# Side-chain swaps in a nanobody against an AsnC/Lrp ligand binding domain protein

The target was a transcription regulator AsnC/Lrp ligand binding domain-containing protein from Rhizobiaceae.

Target sequence: MKPIFVQLQCAPGKTYEVADEIYRKEIVSEMYSTSGDYDLLLKVYVEEGQDIGKFINDNIATVPGISRSLTTLTFNAF

Starting nanobody sequence: QVQLQESGGGLVQPGGSLRLSCAASGFTFSDATMYWVRQAPGEGREWVSVIKDDGDIIYYADSVKGRFTIARDNVKNTLYLLMDSLKSDDTAVYYCAARDFDYDTYGFESHWGQGTQVTVSS

Modelled complex:
Amino acid sequence: MKPIFVQLQCAPGKTYEVADEIYRKEIVSEMYSTSGDYDLLLKVYVEEGQDIGKFINDNIATVPGISRSLTTLTFNAF
Amino acid sequence: QVQLQESGGGLVQPGGSLRLSCAASGFTFSDATMYWVRQAPGEGREWVSVIKDDGDIIYYADSVKGRFTIARDNVKNTLYLLMDSLKSDDTAVYYCAARDFDYDTYGFESHWGQGTQVTVSS
Repeated sequence: MKPIFVQLQCAPGKTYEVADEIYRKEIVSEMYSTSGDYDLLLKVYVEEGQDIGKFINDNIATVPGISRSLTTLTFNAF
Repeated sequence: QVQLQESGGGLVQPGGSLRLSCAASGFTFSDATMYWVRQAPGEGREWVSVIKDDGDIIYYADSVKGRFTIARDNVKNTLYLLMDSLKSDDTAVYYCAARDFDYDTYGFESHWGQGTQVTVSS
């Protein structure tokens, strides 16, 4: 399994509701509130060969209160 | 350019019905998760309903369950909200929204229409 990182920008006043919904799905290993243009940072482990686009569409893009998201793939751990 | 144009709002008496429409262009409608959001005066935004690209309905707010139906027509690139048994608490501006998924970045942005006013008053 390799991690991916997903950053979420939440609608005004919706960050805690978004975080709670994602937490209840039990799909992230770590979740942090962050400063800057995004409000949440998710660390998600994906299986080799998993359809990352479908995963995000089904589990993240369906959550109310998110304005936009950005995904960072990883290749190597150091 | 993404465009979302709502229509079908208006003044209706309690117990009445309305059908809202949202015409979409500038993105691949059949690949987008679509939703309705409403905002009453002086209140925050409330997510009303969400429908996946394949037509699977994944969310209704508790306040509208059994009264509202979300639907989509991927041939006409149009989103609908069928509202029955309207109450004064349903008075709000209703916005159509799309999450335009980018398969190059695995990210998305939300796009919003200008809104259509629904007023439920005797």

All structures and binding effects described here, however plausible, were computed and not measured.

## Step 1: F101S

Swapping Phe101 in CDR3 for serine gave a much poorer predicted binder than the starting design, which remained the baseline. The ring had rested on Gly53, Ile56 and Asn57 of a target helix, and the serine variant could not be placed reliably. A small polar group probably could not cover this surface.

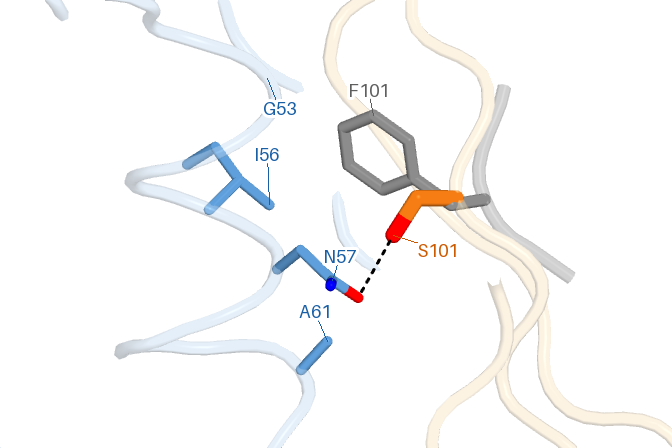
F101S, with the old side chain in gray, the new one in orange and target Gly53, Ile56, Asn57 and Ala61 in blue. Dashes in these pictures mark polar contacts in a single prediction; some don't hold up in repeat predictions, and the text doesn't count them.

## Step 2: T105S

The CDR3 swap T105S left predicted binding essentially unchanged and was not kept. Threonine and serine both only grazed target Thr71, so the methyl group that distinguishes them appeared to contribute little.

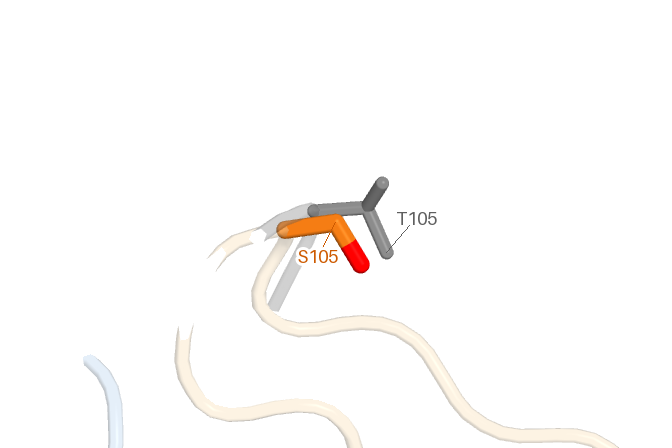
T105S, with no target residue near enough to be drawn.

## Step 3: G107P

G107P, also in CDR3, was strongly disfavored by the calculation and was discarded. Gly107 had lightly touched Ser69 and Thr71 of a target strand, and proline yielded no dependable complex. Because proline restricts the backbone and lacks an amide hydrogen, it may have disturbed the neighboring hydrogen bonds to that strand.

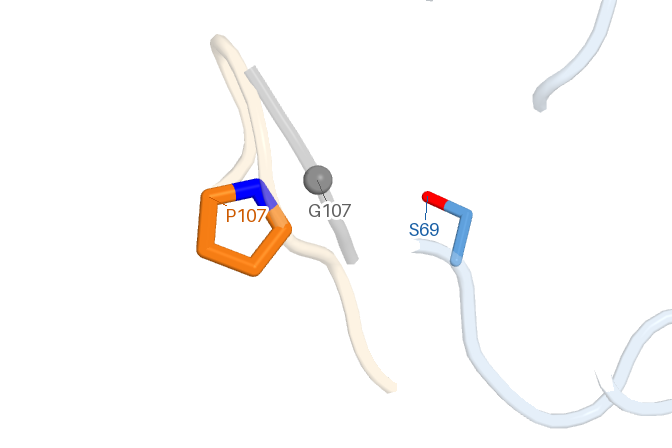
G107P beside target Ser69.

## Step 4: S110M

Replacing CDR3 Ser110 with methionine was predicted to weaken binding greatly, so serine stayed. It had paired backbone to backbone with target Ser67, while its hydroxyl bonded to the main chain of target Ile66 and Ser67. The variant's binding geometry was uncertain, plausibly because methionine is too long for this site and has no hydroxyl.

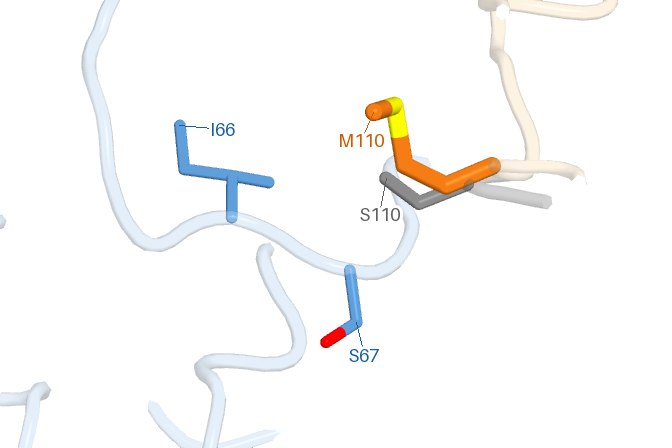
S110M beside target Ile66 and Ser67.

## Step 5: Y103H

The calculation was indifferent to Y103H in CDR3, and the baseline stood. Tyr103 had formed a hydrogen bond with target Asn57, whereas histidine made no persistent contact. That bond therefore seemed dispensable.

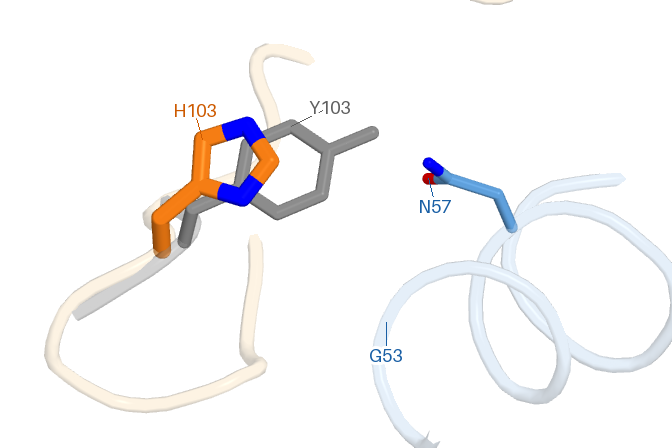
Y103H near target Gly53 and Asn57.

## Step 6: T33V

T33V in CDR1 produced a better predicted binder and became the baseline. Threonine had scarcely reached Ala61 and Thr62 in a target loop, but valine packed against both. Binder Val50 also gained contact with target Thr62, although binder Asp53 came near the like-charged target Asp58. Exchanging a hydroxyl for a methyl group probably let the loop fit more closely.

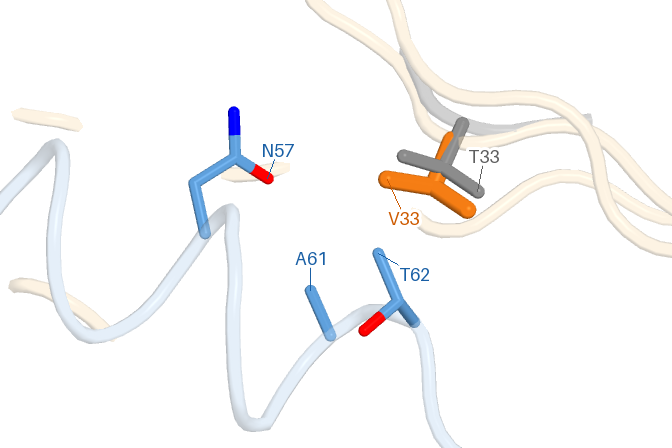
T33V with target Asn57, Ala61 and Thr62.

## Step 7: Y106K

Predicted binding held about level with Y106K in CDR3, which was not adopted. Tyrosine had covered target Ile52, Gly53, Thr71 and Leu73, while lysine kept only backbone hydrogen bonding to Thr71. Elsewhere, binder Trp47 and Lys52 lost some packing, but binder Asp53 gained a salt bridge to target Lys54, and binder Val33 and Asp100 reached target Asn57. These gains may have offset the missing ring.

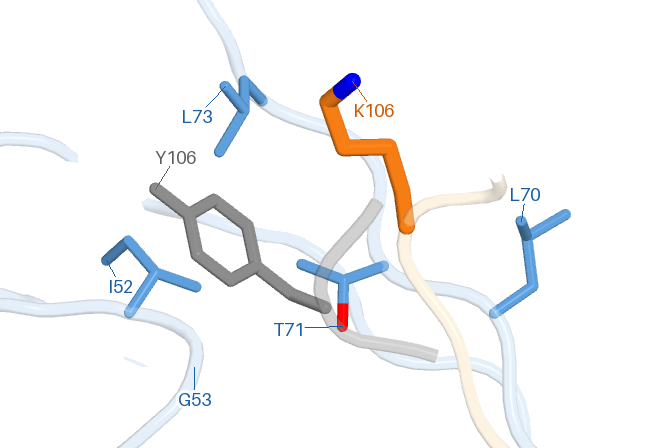
Y106K with target Ile52, Gly53, Leu70, Thr71 and Leu73.

## Step 8: F101S

F101S, now made alongside Val33, was again strongly disfavored by the calculation and was dropped. Serine merely brushed target Asn57, giving up the ring's packing on the helix, and binder Tyr103 lost its hydrogen bond to that residue. New contact between binder Phe108 and target Ile56 evidently did not compensate.

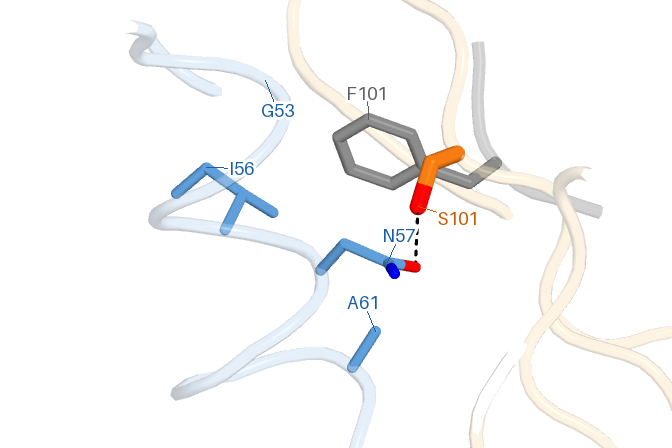
F101S with target Gly53, Ile56, Asn57 and Ala61.

## Step 9: Y59Q

The CDR2 swap Y59Q was predicted to weaken binding and was set aside. Tyr59 had lain against target Pro64, whereas glutamine only skimmed target Thr62. Framework Trp47 of the binder also lost its packing on target Ala11, Lys14 and Gly65. Aromatic rings pair well with proline, and this one may also have steadied the surrounding interface.

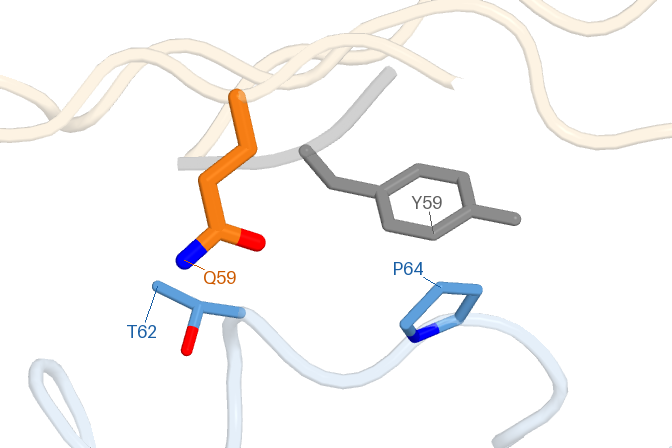
Y59Q beside target Thr62 and Pro64.

## Step 10: V50Q

With V50Q in CDR2, the nanobody was a far poorer predicted binder, and valine was retained. Glutamine replaced packing on target Thr62 with a hydrogen bond to its backbone. Meanwhile, binder Val33 lost contact with target Ala61, and binder Trp47 with target Ala11. The longer polar side chain probably crowded a site suited to a compact hydrophobic one.

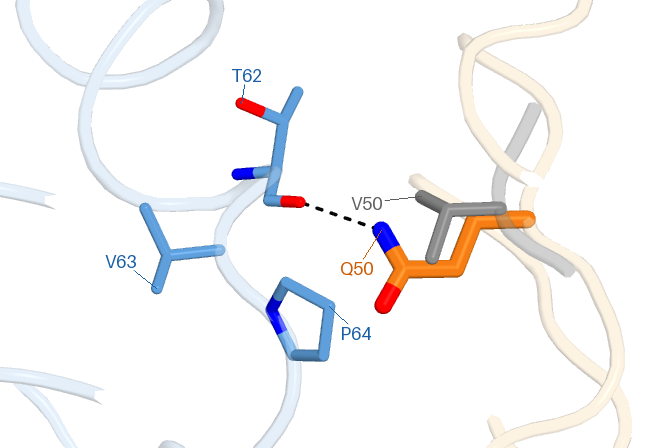
V50Q with target Thr62, Val63 and Pro64.

## Step 11: I58T

I58T in CDR2 made no appreciable difference to predicted binding and was not carried forward. Isoleucine had packed against target Thr62, which threonine hardly reached, and binder Tyr103 lost its hydrogen bond to target Asn57. Neither contact appeared essential.

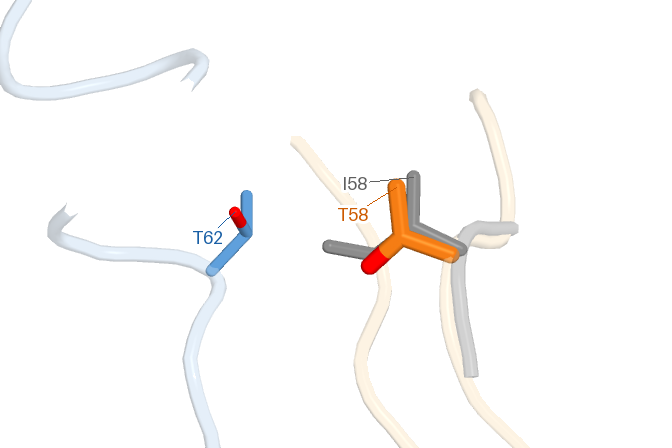
I58T beside target Thr62.

## Step 12: R99N

The calculation favored R99N in CDR3, and it joined Val33 in the baseline. Arginine had hydrogen-bonded to the backbone of target Ala61, Val63 and Ile66 and packed against Ala61 and Ile66. Asparagine kept only the bond to Ala61, so the contacts alone did not explain the gain. One possibility is that a short neutral side chain was less costly to bury than a long charged one.

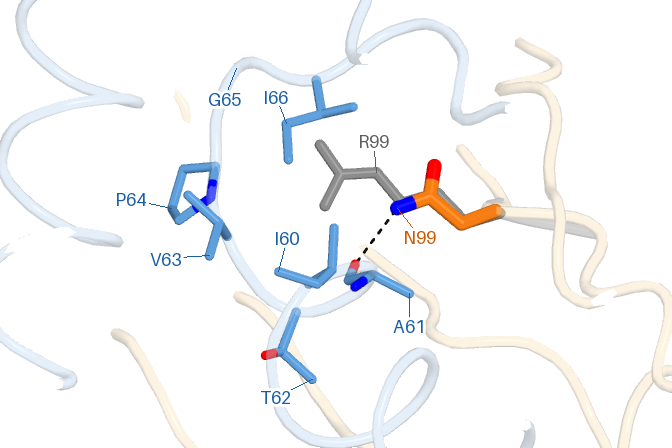
R99N with the target segment from Ile60 to Ile66.

## Step 13: V33T

Reverting CDR1 Val33 to threonine was about neutral in the calculation, so the baseline kept valine. This time threonine packed against target Ala61 and Thr62 just as valine did. Binder Val50 lost contact with target Thr62, while binder Glu109 gained a salt bridge to target Arg68. The earlier advantage of valine thus seemed to depend on the residue at binder position 99.

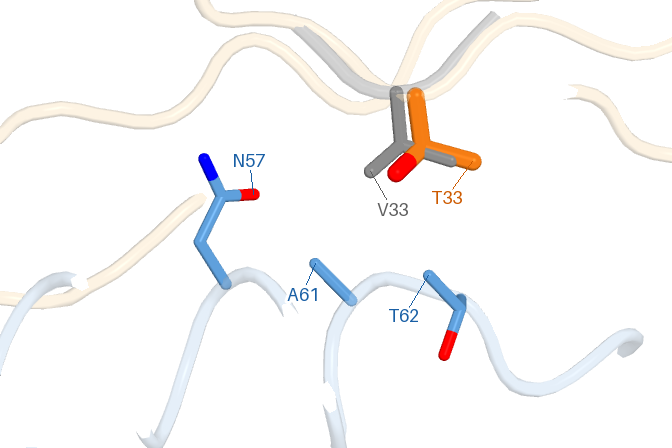
V33T with target Asn57, Ala61 and Thr62.

## Step 14: F101K

Lysine in place of CDR3 Phe101 gave a poorer predicted binder and was rejected. Packing on target Gly53, Ile56 and Asn57 shrank to a glancing contact with Asn57, and binder Asp31 and Tyr103 lost their contacts with the same helix. Binder Thr105 gained contacts with target Leu70 and Thr71, but a flexible charged chain apparently remained a poor substitute for the flat ring.

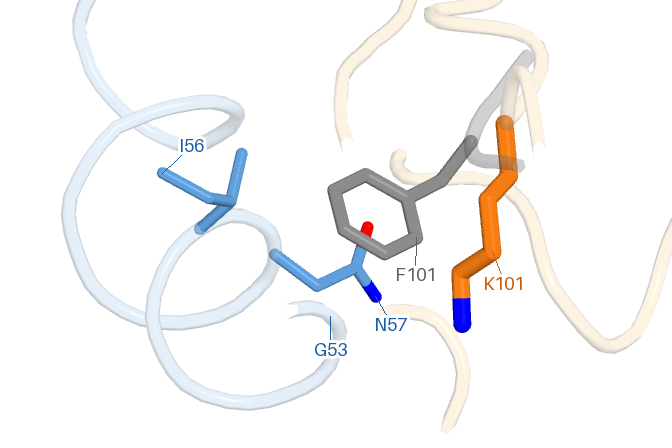
F101K with target Gly53, Ile56 and Asn57.

## Step 15: G107N

G107N in CDR3 was predicted to strengthen binding and entered the baseline. Where glycine had made only marginal contact, asparagine packed against target Ser69 and Leu70 and hydrogen-bonded to the backbone of Thr71. Binder Phe108 gained a backbone hydrogen bond to target Ser69, although binder Ser110 lost its bond to target Ile66. The amide probably helped fasten CDR3 along the strand.

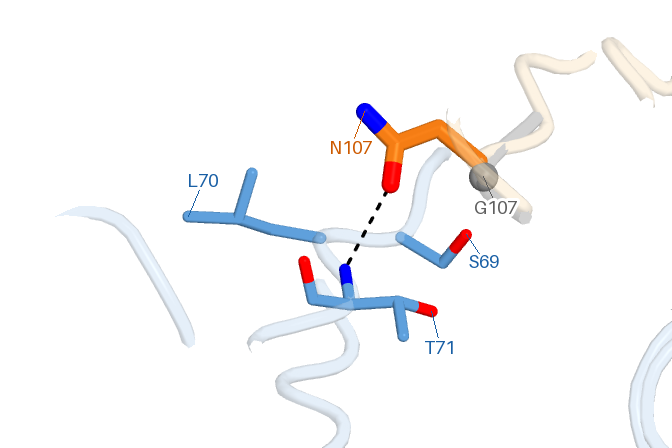
G107N beside target Ser69, Leu70 and Thr71.

## Step 16: N107V

At the same position, N107V was heavily disfavored by the calculation, and asparagine remained. Valine still touched target Leu70 but lost the packing on Ser69 and the hydrogen bond to Thr71. Since glycine had been tolerated without that bond, the branched shape of valine may also have fitted this part of the loop badly.

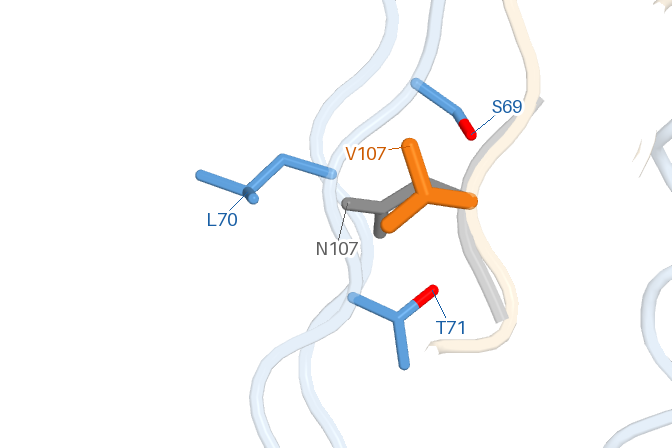
N107V beside target Ser69, Leu70 and Thr71.

## Step 17: F101T

Predicted binding weakened with F101T in CDR3, leaving the baseline as it was. Threonine packed against target Ile56 and Asn57 and hydrogen-bonded to the latter, but no longer covered Gly53. Binder Tyr35 gained bonds to the backbone of target Ala61 and Val63. These added polar contacts seemingly could not replace the broad face of phenylalanine.

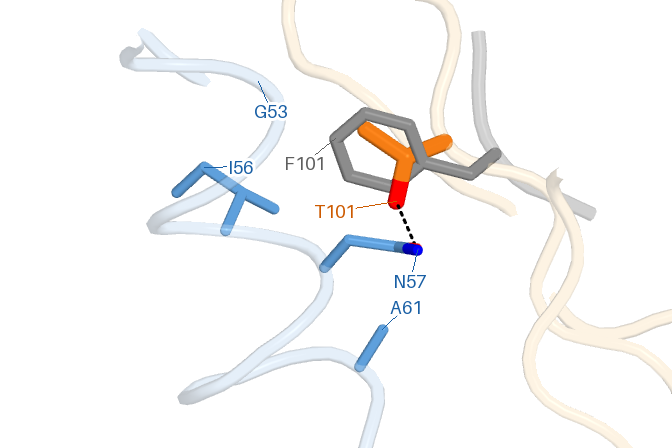
F101T with target Gly53, Ile56, Asn57 and Ala61.

## Step 18: F108N

F108N in CDR3 made the design a much poorer predicted binder and was not retained. The ring had nestled among target Ile60, Ala61, Ile66 and Ser69. Asparagine preserved the backbone pairing with Ser69 and bonded to target Asn57, but that packing vanished, as did the bond from binder Asn99 to target Ala61. Vacating this largely hydrophobic site was the likely cost.

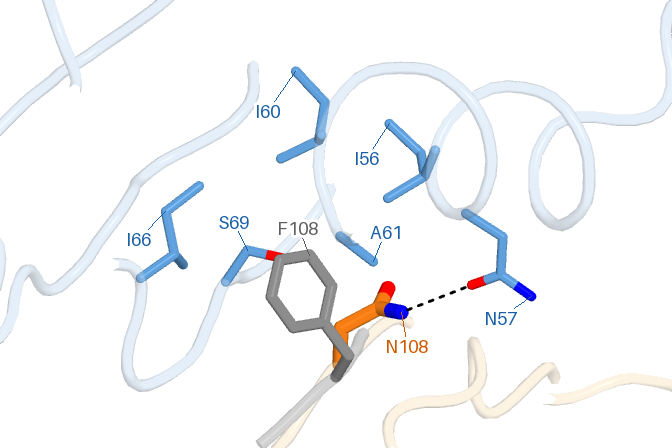
F108N with target Ile56, Asn57, Ile60, Ala61, Ile66 and Ser69.

## Step 19: N99L

The calculation disfavored N99L in CDR3, so Asn99 was kept. Leucine packed against target Ala61 but could not hydrogen-bond to its backbone, and added packing of binder Phe108 on target Ile56 and Arg68 did not make up the difference. As leucine and asparagine are similar in size, the polar amide probably mattered here.

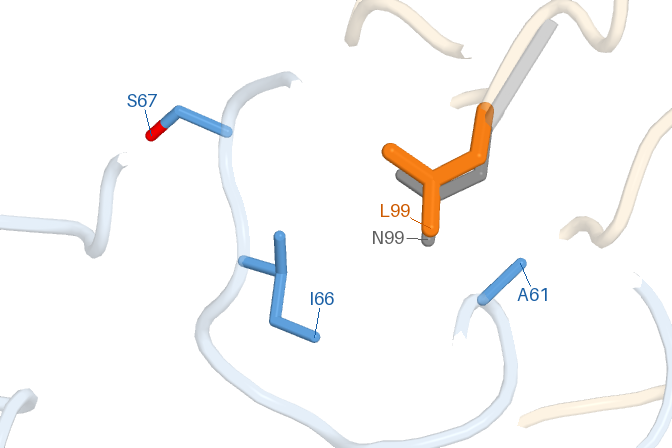
N99L with target Ala61, Ile66 and Ser67.

## T33V, R99N and G107N together

The best design of the series carried T33V, R99N and G107N. It was a far better predicted binder than the starting nanobody, and its interface was modelled with confidence.

Final sequence: QVQLQESGGGLVQPGGSLRLSCAASGFTFSDAVMYWVRQAPGEGREWVSVIKDDGDIIYYADSVKGRFTIARDNVKNTLYLLMDSLKSDDTAVYYCAANDFDYDTYNFESHWGQGTQVTVSS

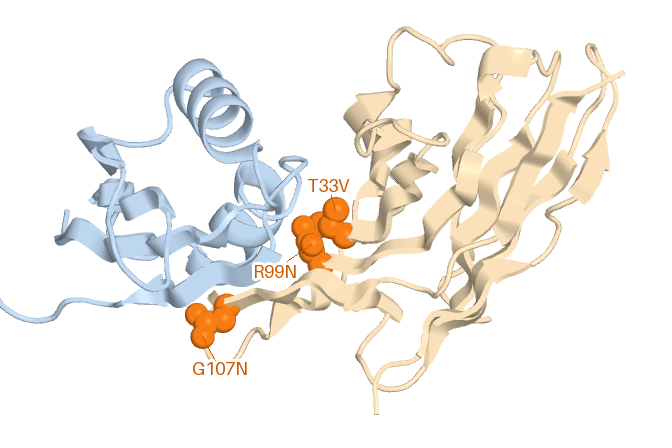
The whole final complex, with the target in pale blue, the binder in pale orange and the side chains from T33V, R99N and G107N as orange spheres.

The predictions favored a CDR3 that covers the target's helical surface with aromatic rings and hydrogen-bonds along its strand. Binder Phe101 lay over target Gly53, Ile56 and Asn57, and binder Phe108 filled the site around target Ile60, Ala61 and Ile66. Every polar or charged replacement tried at these positions was disfavored. Short, neutral polar side chains were preferred where the binder met target backbone: Asn99 at target Ala61, Asn107 at target Thr71 and Ser110 at target Ser67.

Against the target stretch from Ala61 to Pro64, the calculation preferred a compact Val50 and an aromatic Tyr59 on the binder. Valine at binder position 33 helped alongside Arg99, but threonine did about as well once Asn99 was present. Framework Trp47 and the salt bridge from binder Lys52 to target Asp58 also belonged to the modelled interface, though neither residue was varied.

Binder positions 58, 103, 105 and 106 each tolerated the one swap tried. Besides loss of either phenylalanine, the predictions argued against proline or valine at 107, methionine at 110, glutamine at 50 or 59, and arginine or leucine in place of Asn99.